Designing a nanobody against a cyanovirin-N-like protein

The site on this cyanovirin-N-like protein from Dothideomycetes poses a mixed chemical problem. Hydrophobic side chains lie among acidic residues and strands with accessible backbone. A binder has to cover the greasy parts while offering partners to the polar groups it takes out of water.

Target sequence: MSFSKSSHTIALSSDSFLSAKCRTCGGEWQDSSVRLNDFLGNEDGAFQLGDRDFSLTAKDAAIEQTEDCCVLKACLRKRDGSWQEASVELDAFISNQDGELCL

Starting nanobody sequence: QVQLQESGGGLVEAGGSLRLSCLGSGLTSDNYDMGWFRQAPGKEREFVASINMRTGRINYADSVKGRFTISRDNAKNTVYLQMSSLKPEDTAVYYCAGLWNTGAFVWGQGTQVTVSS

Predicted structure:
């Protein structure tokens, strides 16, 4: 289930809001957003699925998009205070449902 | 590359129990998340449970809290999902998933769980 293949103008704002213009079933484009902090946490420098609020202990968060995928990258704070580069392929768990981004 | 292999699916009566296993191989990181998603026919794949393989941090979807237990065996790179008090609404293909700090997100092939009433 890959939202990036049916969406454009994909961006990250306010540390964790993923936004895009998503194609509807009728072929129109609709603005939509989802808050990544609702599904992703930071567990000792790695993204943790089903957790929350990763951005509170992150820096340099950004989206990288290729033709085939959309990747969130960030530096996540570890328990010892150091920083760990981490990434997650967003297409793996975010979908476009008739113009709406869904987790 | 990383590969995941599920086992343990099957047919079970409502109220019954079932244990799923997922074996991981090909790992290149010591801090990674493993877990389970499920997909019923005609529905989106949904999160079920996860465990951080280094720290042991666990998360559950609200729909399975108190009924499902995820656990790990680091020596075997395996996670388990013990499912109890099963309901017909738990019927789905269950997918093991892994997330490594390199960004690789890997799915197993899925195992069918069918809960009859």
């Amino acid at each position: 289930m890959s939202f990036s293949k049916s969406s454009h103008t994909i961006a990250l704002s306010s540390d964790s809001f993923l936004s895009a213009k998503c194609r509807t079933c009728g072929g129109e484009w609709q603005d939509s957003s989802v808050r990544l902090n609702d599904f992703l946490g930071n567990e000792d420098g790695a993204f943790q699925l089903g957790d929350r609020d990763f951005s509170l202990t992150a820096k340099d968060a950004a989206i990288e998009q290729t033709e085939d995928c959309c990747v969130l990258k960030a530096c996540l704070r570890k328990r010892d205070g150091s920083w760990q580069e981490a990434s997650v392929e967003l297409d793996a768990f975010i979908s476009n449902q008739d113009g709406e981004l869904c987790l | 590359q990383v590969q995941l292999q599920e086992s343990g699916g099957g047919l079970v009566e409502a109220g019954g129990s079932l244990r799923l296993s997922c074996l991981g191989s090909g790992l290149t990181s010591d801090n990674y998340d493993m877990g389970w998603f499920r997909q019923a026919p005609g529905k989106e794949r949904e999160f079920v449970a996860s465990i951080n393989m280094r720290t042991g941090r666990i998360n559950y979807a609200d729909s399975v809290k108190g009924r499902f237990t995820i656990s790990r065996d680091n020596a075997k790179n395996t996670v388990y999902l013990q499912m109890s008090s099963l309901k017909p609404e738990d019927t789905a293909v269950y997918y093991c998933a892994g997330l490594w700090n390199t960004g690789a997100f890997v799915w197993g092939q899925g195992t069918q769980v069918t809960v009859s009433s």

Residues are numbered sequentially along each chain, not by an antibody scheme. Every structure and outcome here is a model's prediction, untested by experiment. Each step mutates the baseline, meaning the best design so far, and is compared with it. Mutated residues always belong to the binder.

Step 1. Suppose Gly103 to Arg is introduced in CDR3. What happens to binding? Prediction: it weakens greatly. Gly103 only grazes the target's Ser87, Val88 and Glu89, and with arginine the complex cannot be modelled with confidence. The long side chain may find no room beside this strand. The baseline stays.

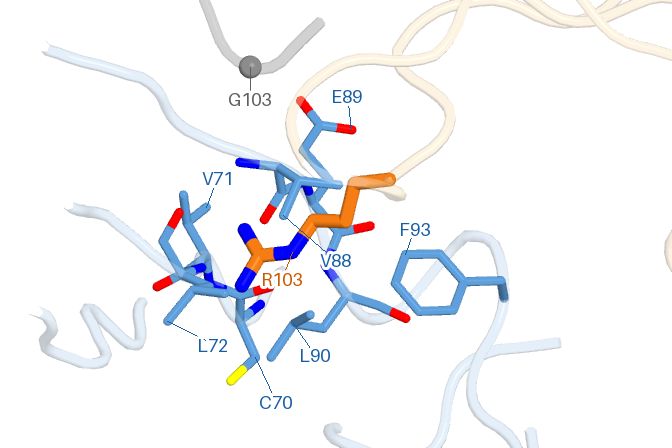
Gly103 to Arg, laid onto the earlier pose near target Val71, Val88 and Glu89, with the old side chain gray, the new one orange and target residues blue. The close-ups each come from a single predicted structure, whose polar contacts are dashed; the text counts only contacts that most of the models share.

Step 2. Would one anticipate weaker binding with Ser50 to Thr in CDR2, plus Ala104 to Val and Phe105 to Asn in CDR3? Prediction: yes, far weaker. Ser50 hydrogen-bonds to the target's Gln48 and Leu49 backbone, Ala104 brushes its Glu89, and Phe105 rests against its Leu49, Ala92 and Phe93. The variant docks differently, and none of the new residues holds a lasting contact. Losing hydrophobic cover at 105 could contribute, but the mutations cannot be judged separately. All are discarded.

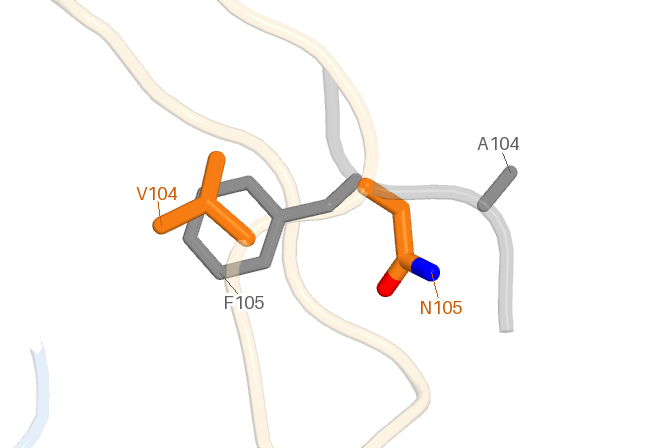
Phe105 to Asn and Ala104 to Val, with the old binder laid onto the new pose and no target residue near enough to draw.

Step 3. What does Ser50 to Asn alone do to target engagement? Prediction: engagement is much weaker. Asparagine keeps the hydrogen bonds to target Gln48 and Leu49 but no longer packs against Leu49. The binder's Asp33 also loses its bonds to those residues, and its Phe47 leaves target Phe39. A larger side chain here seems to disturb its neighbours even while its own bonds survive. Ser50 stays.

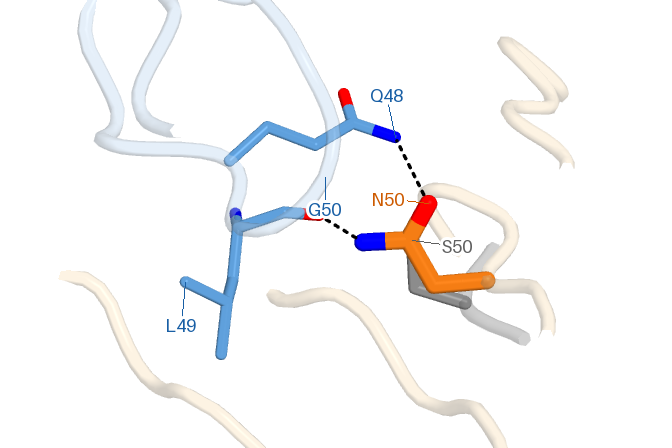
Ser50 to Asn beside target Gln48, Leu49 and Gly50.

Step 4. Do Asp33 to Thr in CDR1 and Gly103 to Asp damage binding? Prediction: they do not; binding improves. Thr33 keeps a hydrogen bond to target Gln48 and bonds to the target backbone at Phe47 instead of Leu49. Asp103 gains a hydrogen bond to target Ser87 through its own backbone, and binder Phe37 now meets target Phe93. Removing a charge beside the hydrophobic patch may help, as may securing CDR3, though neither mutation is tried alone. This becomes the baseline.

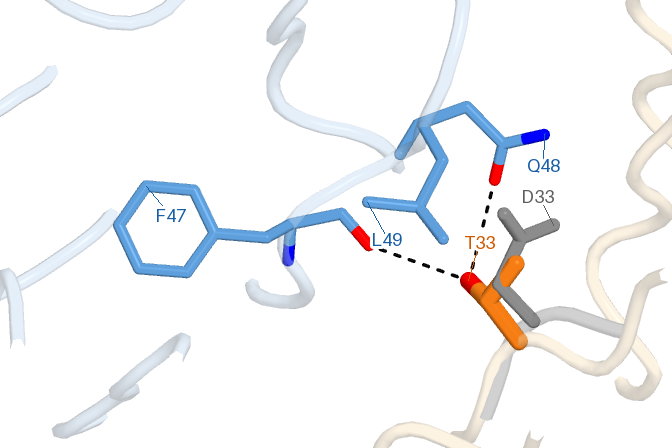
Asp33 to Thr beside target Phe47, Gln48 and Leu49.

Step 5. Are Arg54 to Phe and Thr55 to Ile, both in CDR2, likely to strengthen binding? Prediction: no, they weaken it severely. Arg54 forms a salt bridge with target Asp44, although it sits near the like charge of target Lys78, and Thr55 hydrogen-bonds to target Glu43. No reliable complex emerges for the variant. Hydrophobic replacements presumably leave these carboxylates without partners. The baseline is unchanged.

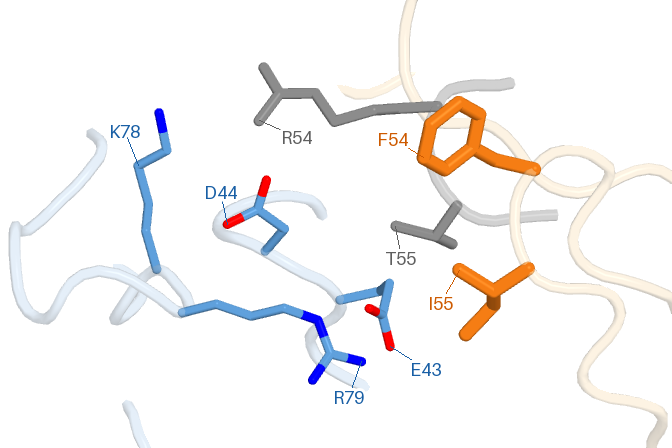
Thr55 to Ile and Arg54 to Phe near target Glu43, Asp44, Lys78 and Arg79.

Step 6. Is binding worse or better with Asn31 to Leu in CDR1? Prediction: far worse. Asn31 hydrogen-bonds to the backbone of target Asp44, whereas leucine, with no polar side-chain group, finds no stable contact. Binder Tyr32 gains packing on target Ala46, but binder Thr33 loses its bond to target Gln48. The asparagine may help hold the surrounding loops in register, and it is retained.

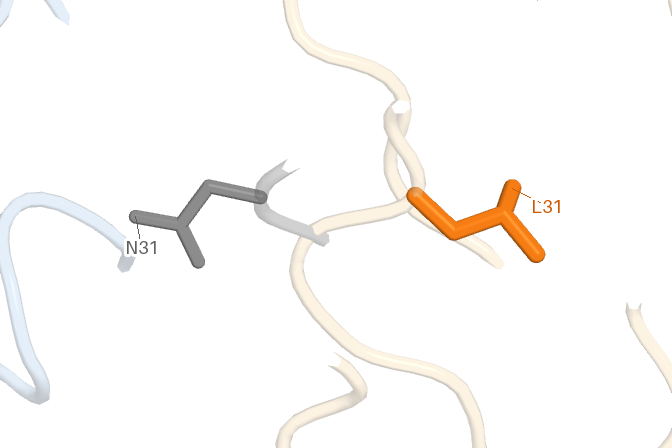
Asn31 to Leu, with the old binder laid onto the new pose and no target residue within drawing range.

Step 7. Suppose Asn52 to Phe is made in CDR2. How does binding respond? Prediction: it falls sharply. Asn52 lies against target Glu43, and the phenylalanine variant has no dependable docked position. A large nonpolar ring probably suits neither the space nor the acidic surroundings. The baseline stays.

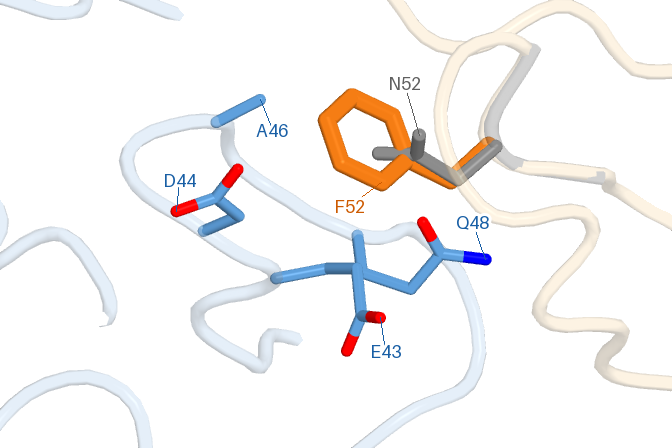
Asn52 to Phe, laid onto the earlier pose near target Glu43, Asp44, Ala46 and Gln48.

Step 8. Should one expect poorer binding from Leu99 to Glu, Trp100 to Asn and Asn101 to Ile in CDR3? Prediction: yes, much poorer. Leu99 packs against target Leu49 and Val88, while glutamate makes only glancing contact. Position 100 is marginal either way. Ile101 preserves the backbone pairing with target Ser87 and shifts its packing from target Ala46 to Gln84 and Ala86. Putting a charge on the hydrophobic patch is a plausible cause, though it is not isolated. None is kept.

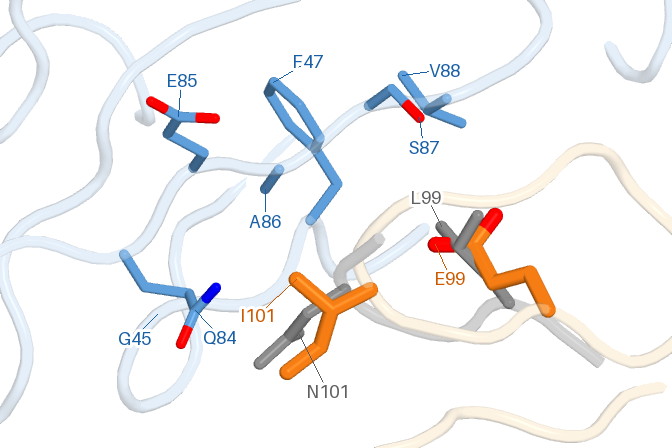
Asn101 to Ile and Leu99 to Glu near target Phe47, Gln84, Ala86, Ser87 and Val88.

Step 9. What follows for engagement from Asn31 to Ala, Ser50 to Tyr and Arg54 to Leu? Prediction: a large loss. The original residues bond to the target's Asp44, Gln48 and Leu49, and the variant cannot be placed with confidence. Alanine and leucine cannot supply those polar interactions, and tyrosine may crowd the serine's site, so any of them could be responsible. The baseline stands.

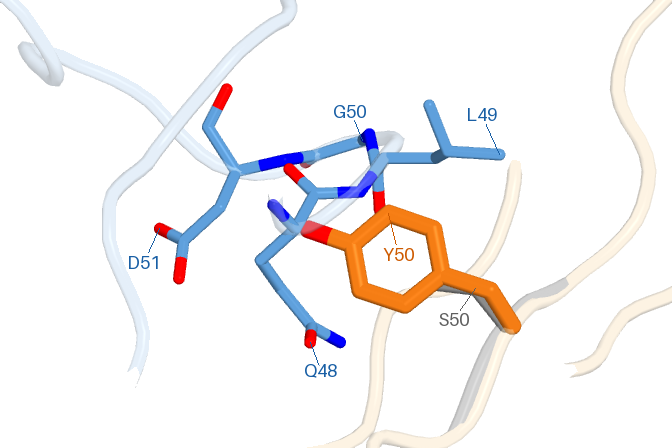
Ser50 to Tyr, laid onto the earlier pose beside target Gln48, Leu49, Gly50 and Asp51.

Step 10. Do Arg57 to Tyr in CDR2 and Thr102 to Val in CDR3 harm binding? Prediction: they do; binding suffers. Tyr57 still lies against target Glu43 and Gln48, but the salt bridge to target Asp51 and a backbone hydrogen bond to Gln48 disappear. Val102 packs on target Glu85, which threonine only skims. The added packing apparently fails to repay the lost polar interactions. Both mutations are dropped.

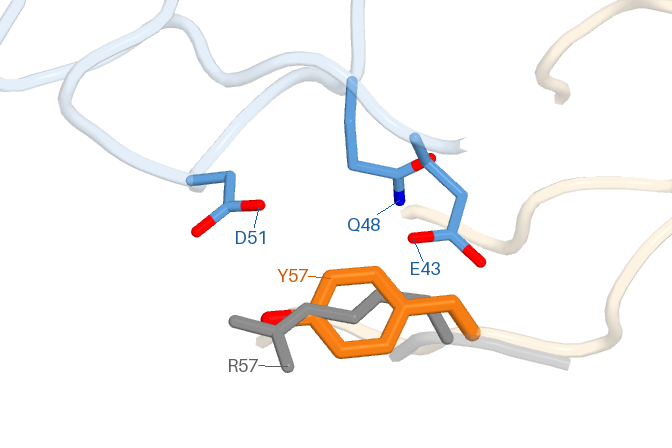
Arg57 to Tyr beside target Glu43, Gln48 and Asp51.

Step 11. Is Phe105 to Met likely to strengthen binding? Prediction: yes, binding is stronger. Phenylalanine packs against target Leu49, Val88 and Ala92, while methionine keeps only Ala92. Binder Phe37 also loses target Phe93, and binder Asn101 loses target Ala46. The contacts do not explain the gain, though a flexible hydrophobic chain might fit with less strain. Met105 joins the baseline.

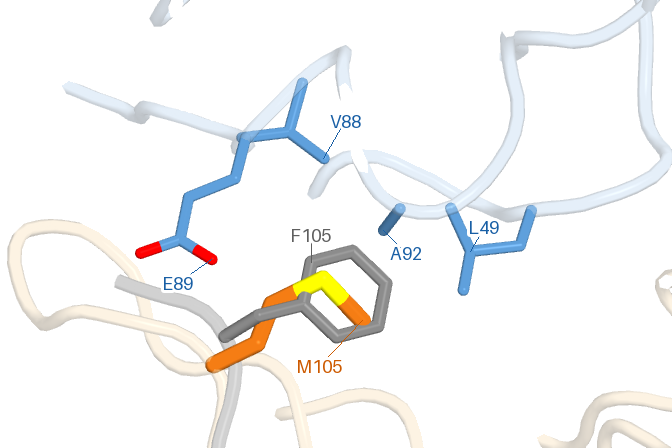
Phe105 to Met near target Leu49, Val88, Glu89 and Ala92.

Step 12. Is binding worse or better with Ser29 to Gly and Thr33 to Gln in CDR1, plus Ala104 to Arg? Prediction: better. Thr33 bonds to the backbone of target Phe47. The longer Gln33 reaches the backbone of both Phe47 and Leu49, and packs against the target's Gln48 and Leu49. Binder Asn52 gains a bond to target Gln48, and binder Asn101 to the target's Gly45 backbone. Position 29 has no lasting contact before or after, and 104 still only brushes target Glu89. Glutamine is thus the likeliest contributor, but it is not tested alone. All three are carried forward.

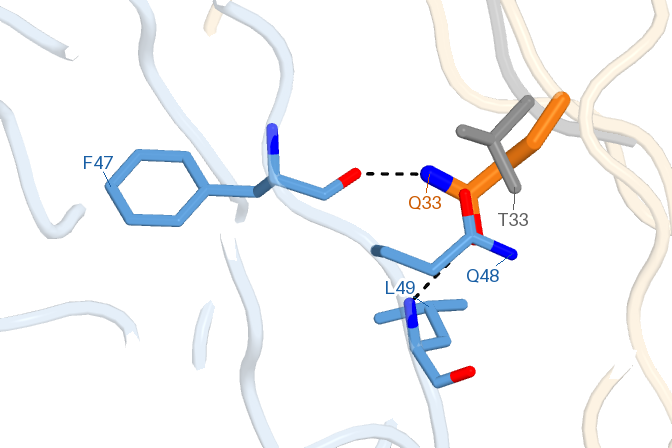
Thr33 to Gln beside target Phe47, Gln48 and Leu49.

Step 13. Suppose Asn31 to Tyr and Thr102 to Gln are introduced. What happens to binding? Prediction: it weakens. Tyr31 spreads over target Gly45, Ala46, Lys78 and Gln84 and hydrogen-bonds to Lys78, but gives up the bond to the target's Asp44 backbone. Gln102 loses the backbone bond that Thr102 now makes to target Ser87. Binder Arg57 and Arg104 gain salt bridges, yet these apparently do not compensate. The baseline stays.

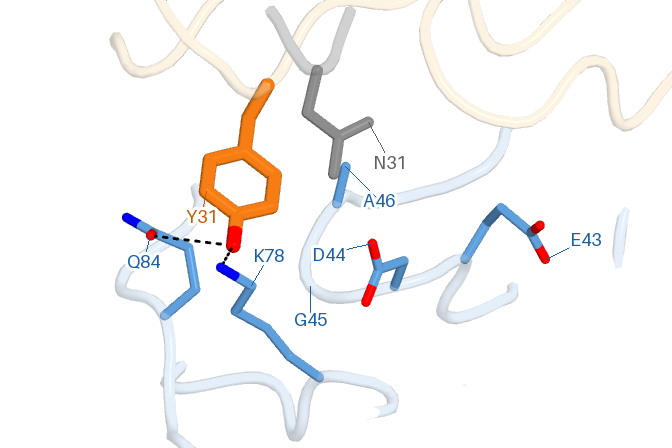
Asn31 to Tyr near target Asp44, Gly45, Ala46, Lys78 and Gln84.

Step 14. Would one anticipate weaker binding with Arg104 to His? Prediction: no, binding is comparable. Arginine merely grazes target Glu89, and histidine grazes target Glu89 and Cys69. This suggests a peripheral position whose charge contributes little. With no clear gain, Arg104 remains.

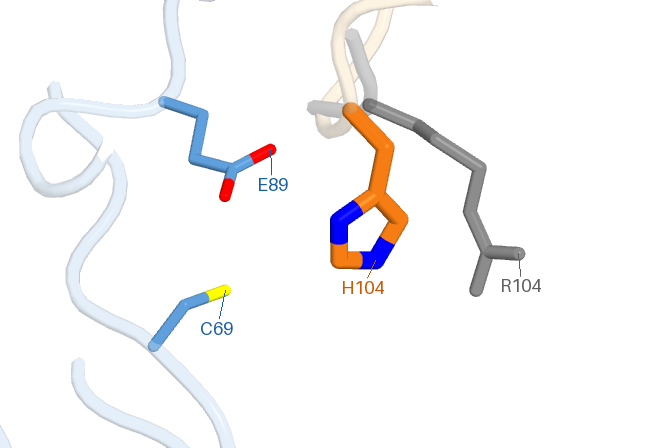
Arg104 to His near target Cys69 and Glu89.

Step 15. What is the consequence of Thr55 to Val for engagement? Prediction: engagement is weaker. Valine has nearly the shape of threonine and still packs against target Glu43, but it lacks the hydroxyl that bonds to that residue. This close comparison suggests that the hydrogen bond itself matters. Thr55 is retained.

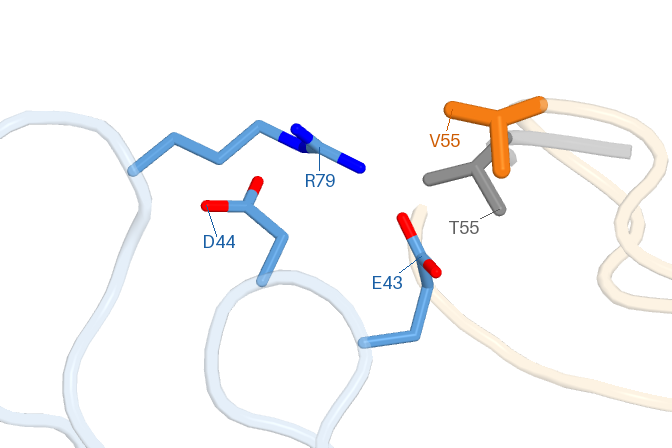
Thr55 to Val near target Glu43, Asp44 and Arg79.

Step 16. Do Ser50 to Arg and Asp103 to Leu damage binding? Prediction: they do, severely. Ser50 bonds to target Gln48 and Leu49, while Asp103 packs on target Val71 and bonds through its backbone to target Ser87. The variant yields no trustworthy complex. Crowding at 50 would fit the earlier results, but the leucine's share is unknown. The baseline holds.

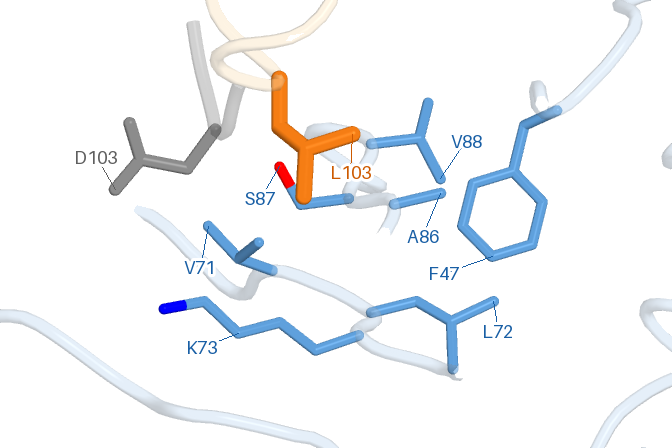
Asp103 to Leu, laid onto the earlier pose near target Val71, Ala86, Ser87 and Val88.

The best design comes from step 12 and carries Ser29 to Gly, Asp33 to Gln, Gly103 to Asp, Ala104 to Arg and Phe105 to Met. It is predicted to bind far better than the starting nanobody, and its interface is modelled with confidence.

Final sequence: QVQLQESGGGLVEAGGSLRLSCLGSGLTGDNYQMGWFRQAPGKEREFVASINMRTGRINYADSVKGRFTISRDNAKNTVYLQMSSLKPEDTAVYYCAGLWNTDRMVWGQGTQVTVSS

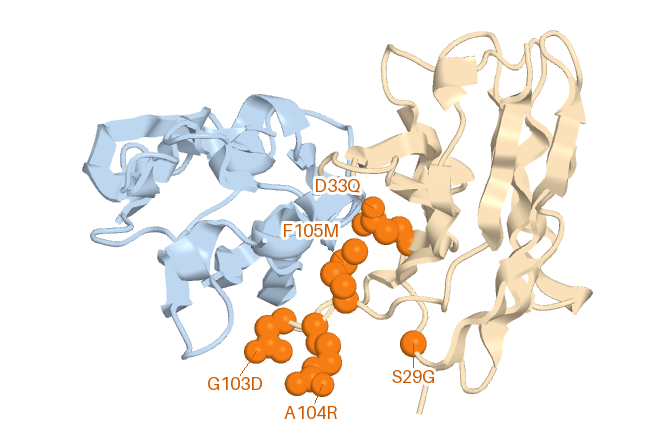
The whole final complex, with the target pale blue, the binder pale orange and side chains that differ from the start as orange spheres.

What does this target want? Along its strand from Phe47 to Leu49, the predictions favor neutral hydrogen-bonding side chains: a small serine at binder position 50 and a glutamine at 33 that can reach the backbone. Around the target's Glu43, Asp44 and Asp51, they favor polar or positive partners, namely binder Asn31, Asn52, Arg54, Thr55 and Arg57.

Over the target's Phe39, Leu49, Val88 and Ala92, they favor hydrophobic cover from binder Phe37, Phe47, Leu99, Met105 and Trp107, with methionine preferred to phenylalanine at 105. Binder Thr102 and Asp103 hold CDR3 to target Ser87 through their backbones, while 104 accepts either arginine or histidine.

The predictions weigh against enlarging Ser50, placing arginine at 103 and trading the polar contacts of CDR1 and CDR2 for hydrophobic bulk. A negative charge at 99 also looks unfavorable, though that evidence comes from a combined mutation.